# Designing a minibinder against 6,7-dimethyl-8-ribityllumazine synthase

Target sequence: MAKILILESIQNEYLASKILSSVNDILEENKFTIDTISVNEPFSLLCSASTSLELHDYDGVIILGTVFKDTPLENKLIYQEILRCFCDLSVHYALPVGFGMVLATDKEAAFSSIEKKARTAAHSCVDLIKFKNQFGLIANESFARYNN

Starting binder sequence: NRIRAAGQLTALSVLIDLTDGEDEELVRAYDALNDAYEADDLSGVDFDEIQRIIAEAADRVRNQ

Backbone model:
């Protein structure tokens, strides 16, 4: 049974509950089991991901969260660094990662955009897991035919 | 197809946020591609045009 790790730093309990419910529906429809880790700031996502991936086998990771800043430059720098770090993590573990982070100036902007991005991140992660599994099946089938 | 769309949606999403939602071409491309992706009907999607939009926006962001 395939398992997905959700890491979230949405920083609003009501919004987090709504977004996680929407993502869970998508994942459960696709027969995935889910672990969720909630952190109170975006930089904590990386340590939580690294620790969890060393302890458990996951088929994919979905990153959900909001980045709020006092200035646009700081928001952009933090957002870009999180994106870069999770791309590196995906390559390091050969692991599908769905990216659902929002860079927002206020809570209203975050509310209007994060659900759509979270849903896309979930679907993308599922599609990448299925794509990766199809390559494994094709390779194994070709090997079995050749040796049989 | 779905994998290419998912990648382009991620790129568009990041670029929209980095340009503060002010690039209307990016927003229109994202909304249209996302609607097609959610509907699982990518038959009308011009992936090469979307890639051009992404590349031009990425260049503008990089030169800031």
């Amino acid at each position: 049974m395939a398992k997905i790790l959700i890491l979230e730093s949405i920083q609003n309990e009501y919004l987090a509950s709504k977004i996680l419910s929407s993502v869970n529906d998508i994942l459960e429809e696709n027969k995935f089991t889910i672990d969720t880790i909630s952190v109170n700031e975006p930089f904590s996502l990386l340590c939580s991901a690294s620790t969890s991936l060393e302890l458990h086998d996951y088929d994919g990771v979905i990153i959900l969260g909001t980045v709020f800043k006092d200035t646009p430059l700081e928001n952009k720098l933090i957002y870009q660094e999180i994106l870069r770090c999770f791309c590196d993590l995906s390559v390091h573990y050969a692991l599908p990662v769905g990216f659902g982070m929002v860079l927002a100036t206020d809570k209203e902007a975050a509310f209007s955009s994060i659900e759509k991005k979270a849903r896309t991140a979930a679907h993308s992660c599922v599609d990448l897991i299925k794509f990766k599994n199809q390559f494994g099946l094709i390779a194994n089938e070709s090997f079995a035919r050749y040796n049989n | 197809n779905r994998i290419r769309a998912a990648g382009q949606l991620t790129a568009l999403s990041v670029l929209i946020d980095l340009t503060d939602g002010e690039d209307e071409e990016l927003v229109r491309a994202y909304d249209a591609l996302n609607d097609a992706y959610e509907a699982d009907d990518l038959s009308g999607v011009d992936f090469d045009e979307i890639q051009r939009i992404i590349a031009e926006a990425a260049d503008r962001v990089r030169n800031q």

The site on the target, 6,7-dimethyl-8-ribityllumazine synthase, is largely helical. One stretch presents K116, K117, R119, T120, H123, S124, D127, L128, K130 and F131. Another offers K76, Y79, Q80 and L83, joined by strand residues F99 and M101 to L103 and loop residue K69. The 64-residue binder meets this surface with helix 1, helix 2 and the loop between them. Every residue named here with a number above 64 belongs to the target, and the rest belong to the binder.

All structures and binding effects described here come from computation, not experiment.

## The two binder helices

What happens to the starting design with L9M/D17E, both in helix 1?

Prediction: The variant is a poorer predicted binder and is set aside. Originally, L9 rests against target T120, while D17 hydrogen-bonds to Y79 and the L103 backbone, packs against both residues and forms a salt bridge with K117. The variant cannot be placed reliably on the target, so its contacts are unknown. Glutamate's extra methylene may push the carboxylate out of this network, but neither edit is tested alone.

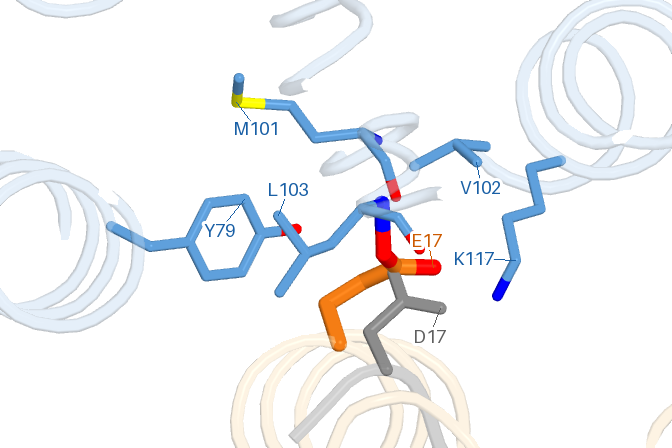
D17E beside target Y79, L103 and K117, with the old side chain gray, the new one orange and target residues blue. Here and below, any dashes link polar atoms that lie close in one sampled model; the discussion ignores those that don't recur across predictions.

How does the starting design respond to Y30F/Y37R in helix 2?

Prediction: The pair is predicted to be advantageous and gives the new running best. Y37 lay against target H123 and hydrogen-bonded to D127 and the S124 backbone. R37 keeps the H123 contact and trades those hydrogen bonds for a salt bridge with D127. F30, lacking tyrosine's hydroxyl, still meets K116 and adds T120. Elsewhere, binder E38 gains a hydrogen bond to H123, N34 leaves K116, and R2 comes near the like-charged K130. Charge pairing, added packing or both could explain the gain.

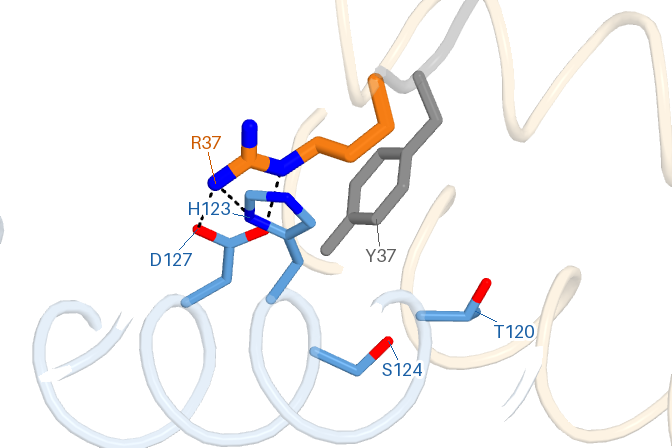
Y37R with target T120, H123, S124 and D127.

What does N34F, also in helix 2, do to the running best?

Prediction: It makes a better predicted binder and is carried forward. Asparagine's hydrogen bond to target T120 gives way to a ring lying against K116 and R119. Lysine and arginine carry their charges on long hydrocarbon stems, which probably offer the ring a useful nonpolar surface. Binder S13 also gains packing with K117, although F30 loses T120 and the D17 backbone loses a hydrogen bond to K69.

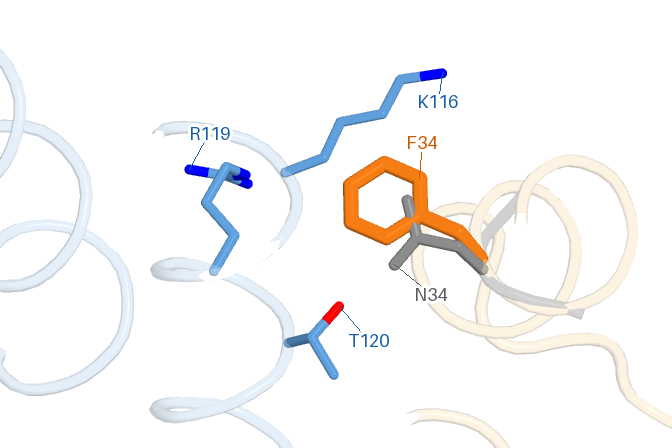
N34F with target K116, R119 and T120.

What follows from R2K/E38A, one edit in each helix?

Prediction: This variant is a far poorer predicted binder, so the running best stands. K2 still touches target D127 but lacks arginine's salt bridge to it, and no longer sits near K130. A38 makes no lasting contact, giving up glutamate's salt bridge with R119 and hydrogen bond to H123. Losing two charge pairs plausibly outweighs any relief from repulsion, though the cost cannot be divided between the edits.

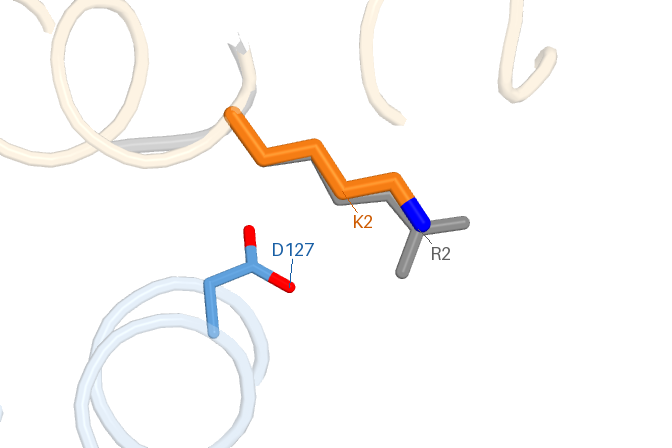
R2K beside target D127.

How does the design fare with S13D/F30Q, again spanning both helices?

Prediction: The combination is predicted to be damaging and is dropped. Like serine, D13 lies against target K117 and hydrogen-bonds to it through the backbone, but its new charge yields no salt bridge. Q30 stays against K116 and even adds a hydrogen bond. These contacts do not explain the decline. One possibility is that aspartate pays to shed water without finding a charge partner.

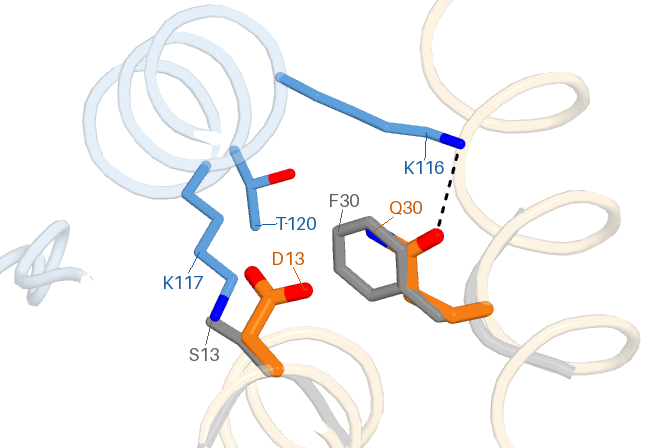
S13D/F30Q with target K116, K117 and T120.

## The later turns of helix 1

What is the effect of D17A alone?

Prediction: The edit is predicted to be severely damaging, and D17 stays. A methyl group cannot reproduce aspartate's hydrogen bonds to target Y79 and the L103 backbone, or its salt bridge with K117. No dependable bound arrangement emerges, as with the earlier variant containing E17. Together they suggest an anchor that needs a carboxylate, perhaps at just aspartate's reach.

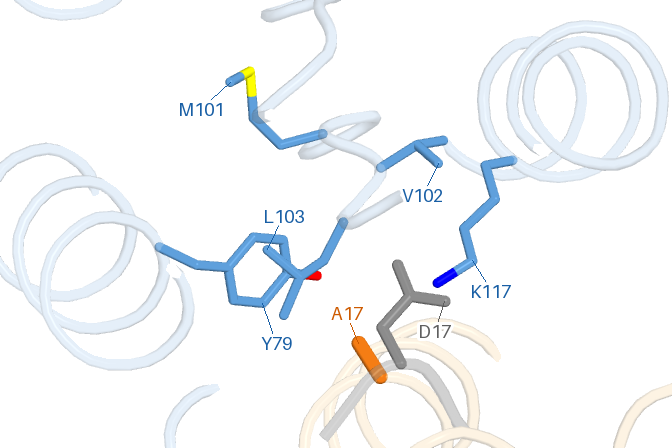
D17A with target Y79, M101, V102, L103 and K117.

And S13Y, one helical turn earlier?

Prediction: The result is a much poorer predicted binder, and serine is retained. Tyrosine still leans on target K117, but the backbone hydrogen bond to that residue disappears, as does the distant salt bridge between binder R2 and target D127. The bulky ring may shift the whole helix, which would suggest that position 13 needs a small side chain.

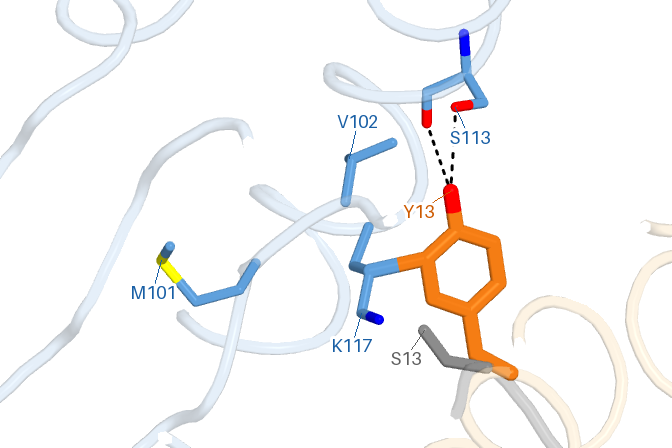
S13Y among target M101, V102, S113 and K117.

## Along the helices and into the loop

Does D31E in helix 2 change the outcome?

Prediction: It is predicted to be tolerated, with no clear gain, so D31 remains. Both acids form a salt bridge with target K116, and the longer glutamate adds some packing against it. The flexible lysine can probably meet a carboxylate at either distance.

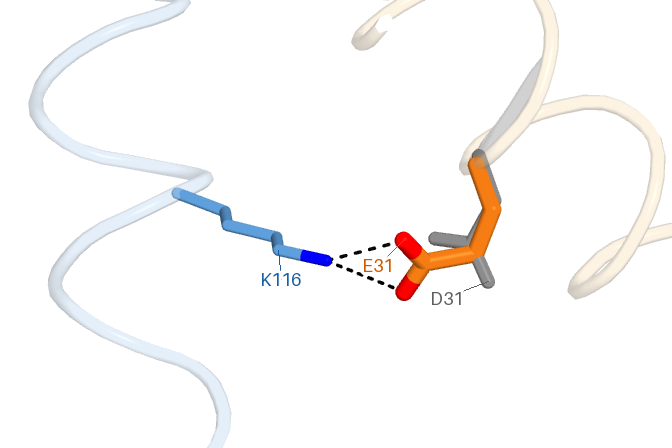
D31E beside target K116.

What comes of R4A, near the start of helix 1?

Prediction: This is a better predicted binder and becomes the running best. Neither arginine nor alanine holds a lasting contact with the target here, so direct interactions do not account for it. Alanine favors helices, and removing a positive charge might suit a lysine-rich site, but both explanations are conjecture.

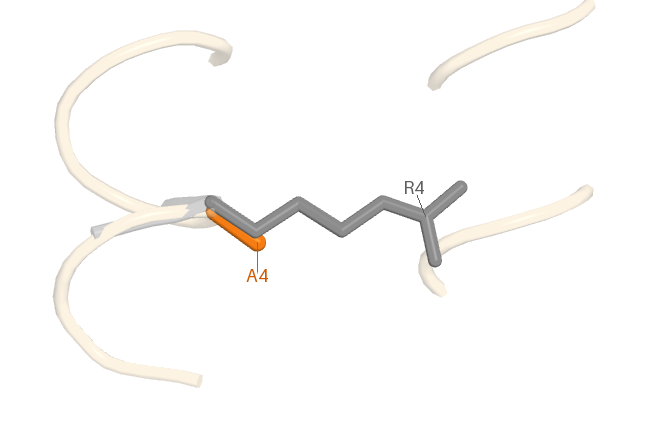
R4A, with no target residue close enough to be drawn.

How does F30N in helix 2 compare with the running best?

Prediction: The variant is a comparable predicted binder and is not adopted. Where phenylalanine lay against target K116, asparagine only grazes it. Binder L9 loses packing with T120 and D17 with Y79, while S13 exchanges packing for a further hydrogen bond to K117. The ring at position 30 thus appears dispensable. That casts suspicion on S13D in the earlier S13D/F30Q pair, although asparagine is an imperfect stand-in for glutamine.

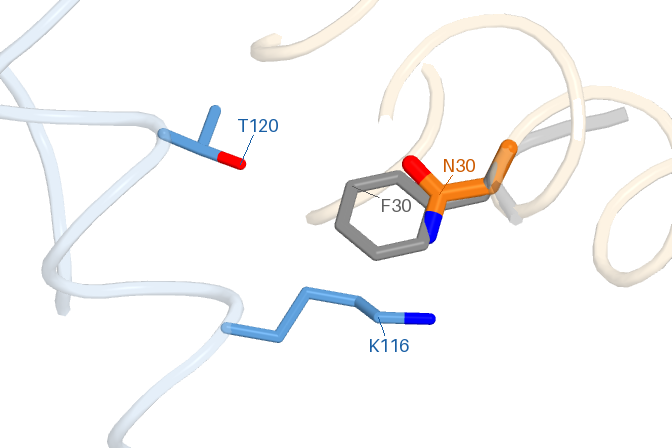
F30N with target K116 and T120.

What about A6G/D20P, in helix 1 and the following loop?

Prediction: Together the edits are predicted to be tolerated, leaving the running best unchanged. Without alanine's methyl group, G6 hardly reaches target S124. D20 was only brushing K76, and P20 has no persistent partner. The salt bridge from binder R2 to D127 and the hydrogen bond from the L18 backbone to K76 also vanish. The contacts do not reveal why these losses cost so little.

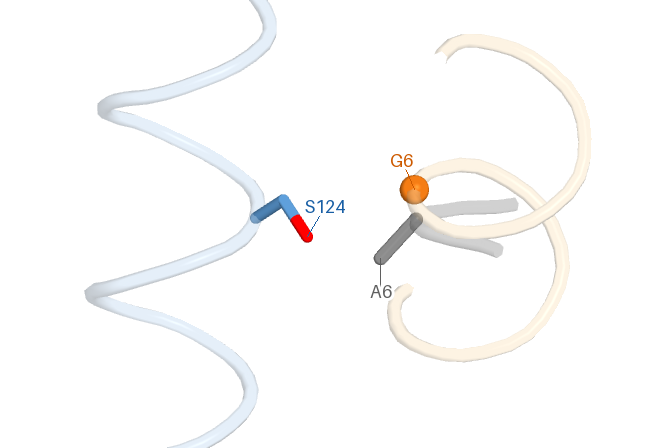
A6G beside target S124.

What results from N1S/L9F, at the amino terminus and in helix 1?

Prediction: A better predicted binder results, and both edits are kept. Position 1 has no stable target contact before or after. F9 covers target T120 as leucine did, while binder A6 gains L128 and F34 gains T120. The broader aromatic side chain may help both helices settle against the target, though a contribution from S1 cannot be excluded.

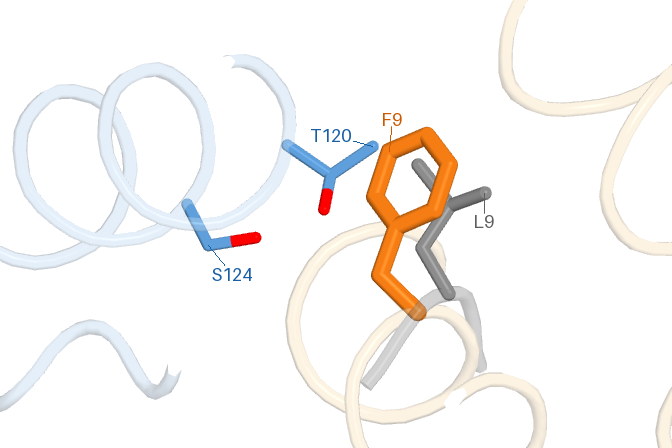
L9F with target T120 and S124.

How does F34D in helix 2 fare?

Prediction: It is predicted to be highly damaging, so F34 stays. The ring spanned target K116, R119 and T120, whereas aspartate reaches only K116, albeit with a salt bridge. Binder R37 gains a hydrogen bond to H123 but loses its salt bridge with D127, and E38 loses its own with R119. Since phenylalanine also outperforms asparagine here, broad nonpolar packing seems worth more than a single polar interaction.

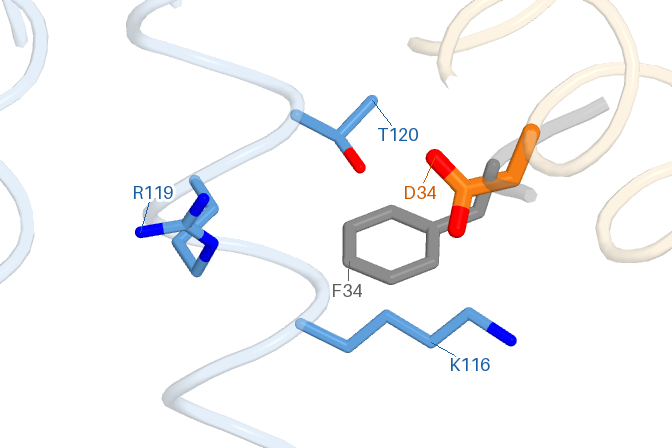
F34D with target K116, R119 and T120.

What does I3Y/F34K do, with one edit in each helix?

Prediction: It gives a far poorer predicted binder and is discarded. In the running best, I3 nestles against target L128 and F131, and F34 covers K116, R119 and T120. The variant's placement is too uncertain to assign contacts. Lysine would bring positive charge to a positive patch, and tyrosine might fit the nonpolar patch poorly, so either could be responsible.

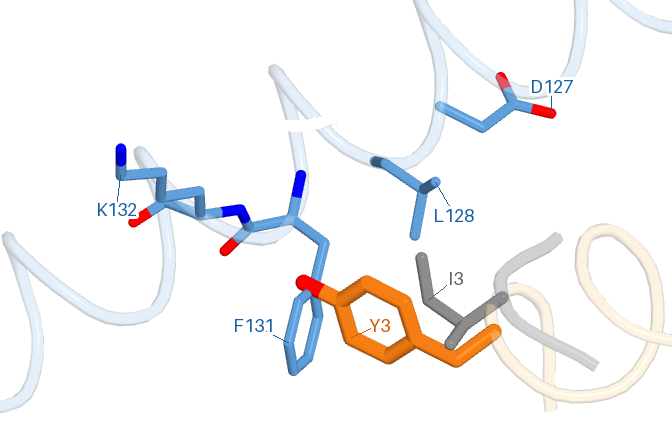
I3Y laid onto the earlier design's pose, near target D127, L128, F131 and K132.

## The connecting loop and the start of helix 1

Does the loop edit D20E make a difference?

Prediction: The edit is predicted to be neutral and is not carried forward. In the current running best, D20 forms a salt bridge with target K69, which glutamate merely skims. This charge pair apparently contributes little, perhaps because water competes well for charges on a loop.

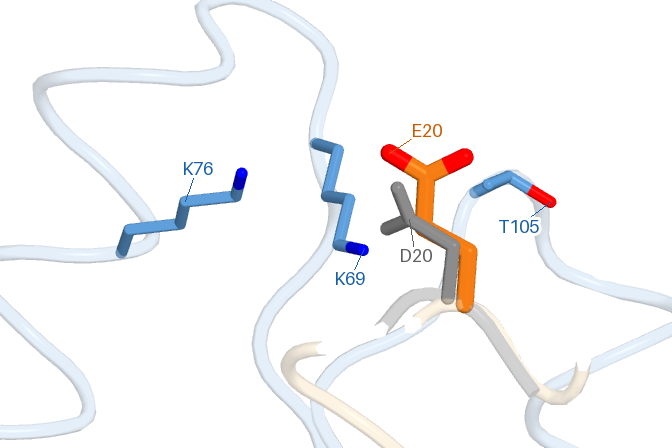
D20E with target K69, K76 and T105.

What if a helix 1 edit joins it, giving I3R/D20E?

Prediction: This pair is predicted to be damaging, and the running best holds. R3 retains target F131 but loses L128, E20 makes no sustained contact in place of the K69 salt bridge, and binder F34 slips off R119. Because D20E alone is tolerated, I3R is the likelier cause. A charged side chain probably suits this nonpolar patch less well than branched, hydrophobic isoleucine.

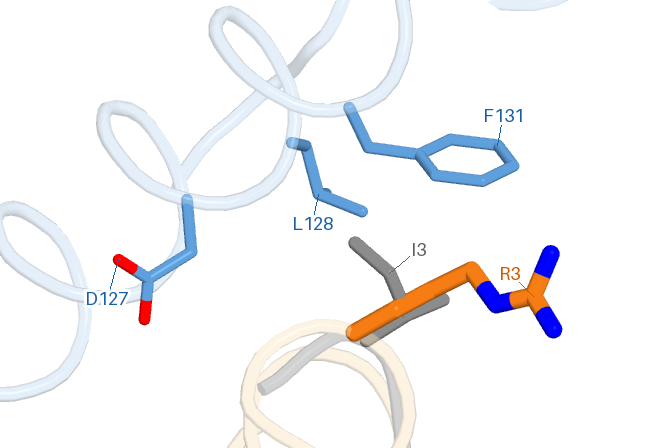
I3R with target D127, L128 and F131.

How does the loop take D20W?

Prediction: Tryptophan is predicted to be tolerated without clear benefit, so D20 is kept. The salt bridge with target K69 is replaced by packing across K69, K76, L103, A104 and T105. Touching more of the target does not necessarily improve predicted binding, and the new packing may simply offset what is given up.

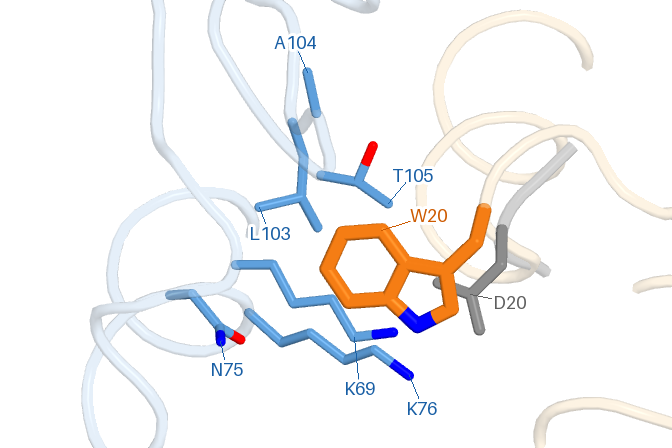
D20W among target K69, K76, L103, A104 and T105.

## The whole interface

The overall best design carries N1S/R4A/L9F/Y30F/N34F/Y37R. It is a far better predicted binder than the starting design, with a confidently modelled interface.

Final binder sequence: SRIAAAGQFTALSVLIDLTDGEDEELVRAFDALFDAREADDLSGVDFDEIQRIIAEAADRVRNQ

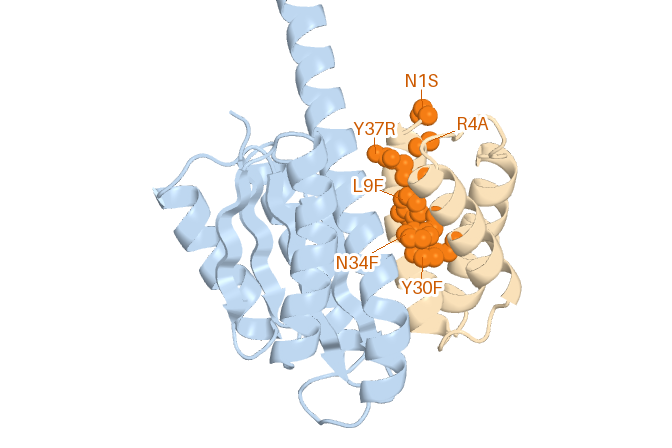
The final complex, with the target pale blue, the binder pale orange and side chains that differ from the start shown as orange spheres.

On binder helix 1, the predictions favor aspartate at 17 to link target Y79, L103 and K117, a small neutral residue at 13 beside K117, and an aliphatic one at 3 against L128 and F131. Phenylalanine at 9 over T120 is favored in company with S1, as is alanine at the noncontacting position 4. V14 and L18 supply nonpolar packing around target Y79, but are never varied.

On helix 2, the predictions favor phenylalanine at 34 across target K116, R119 and T120. Charge pairs lie nearby: an acid at binder 31 with K116, E38 with R119, and R37, along with helix 1's R2, with D127. The evidence for R2, R37 and E38 comes only from paired edits. Positions 20 and 30 appear permissive.

The changes to avoid, according to the predictions, are removing the D17 carboxylate, adding bulk at 13, placing charge at 34 or probably at 3, and giving up the R2 and E38 salt bridges together.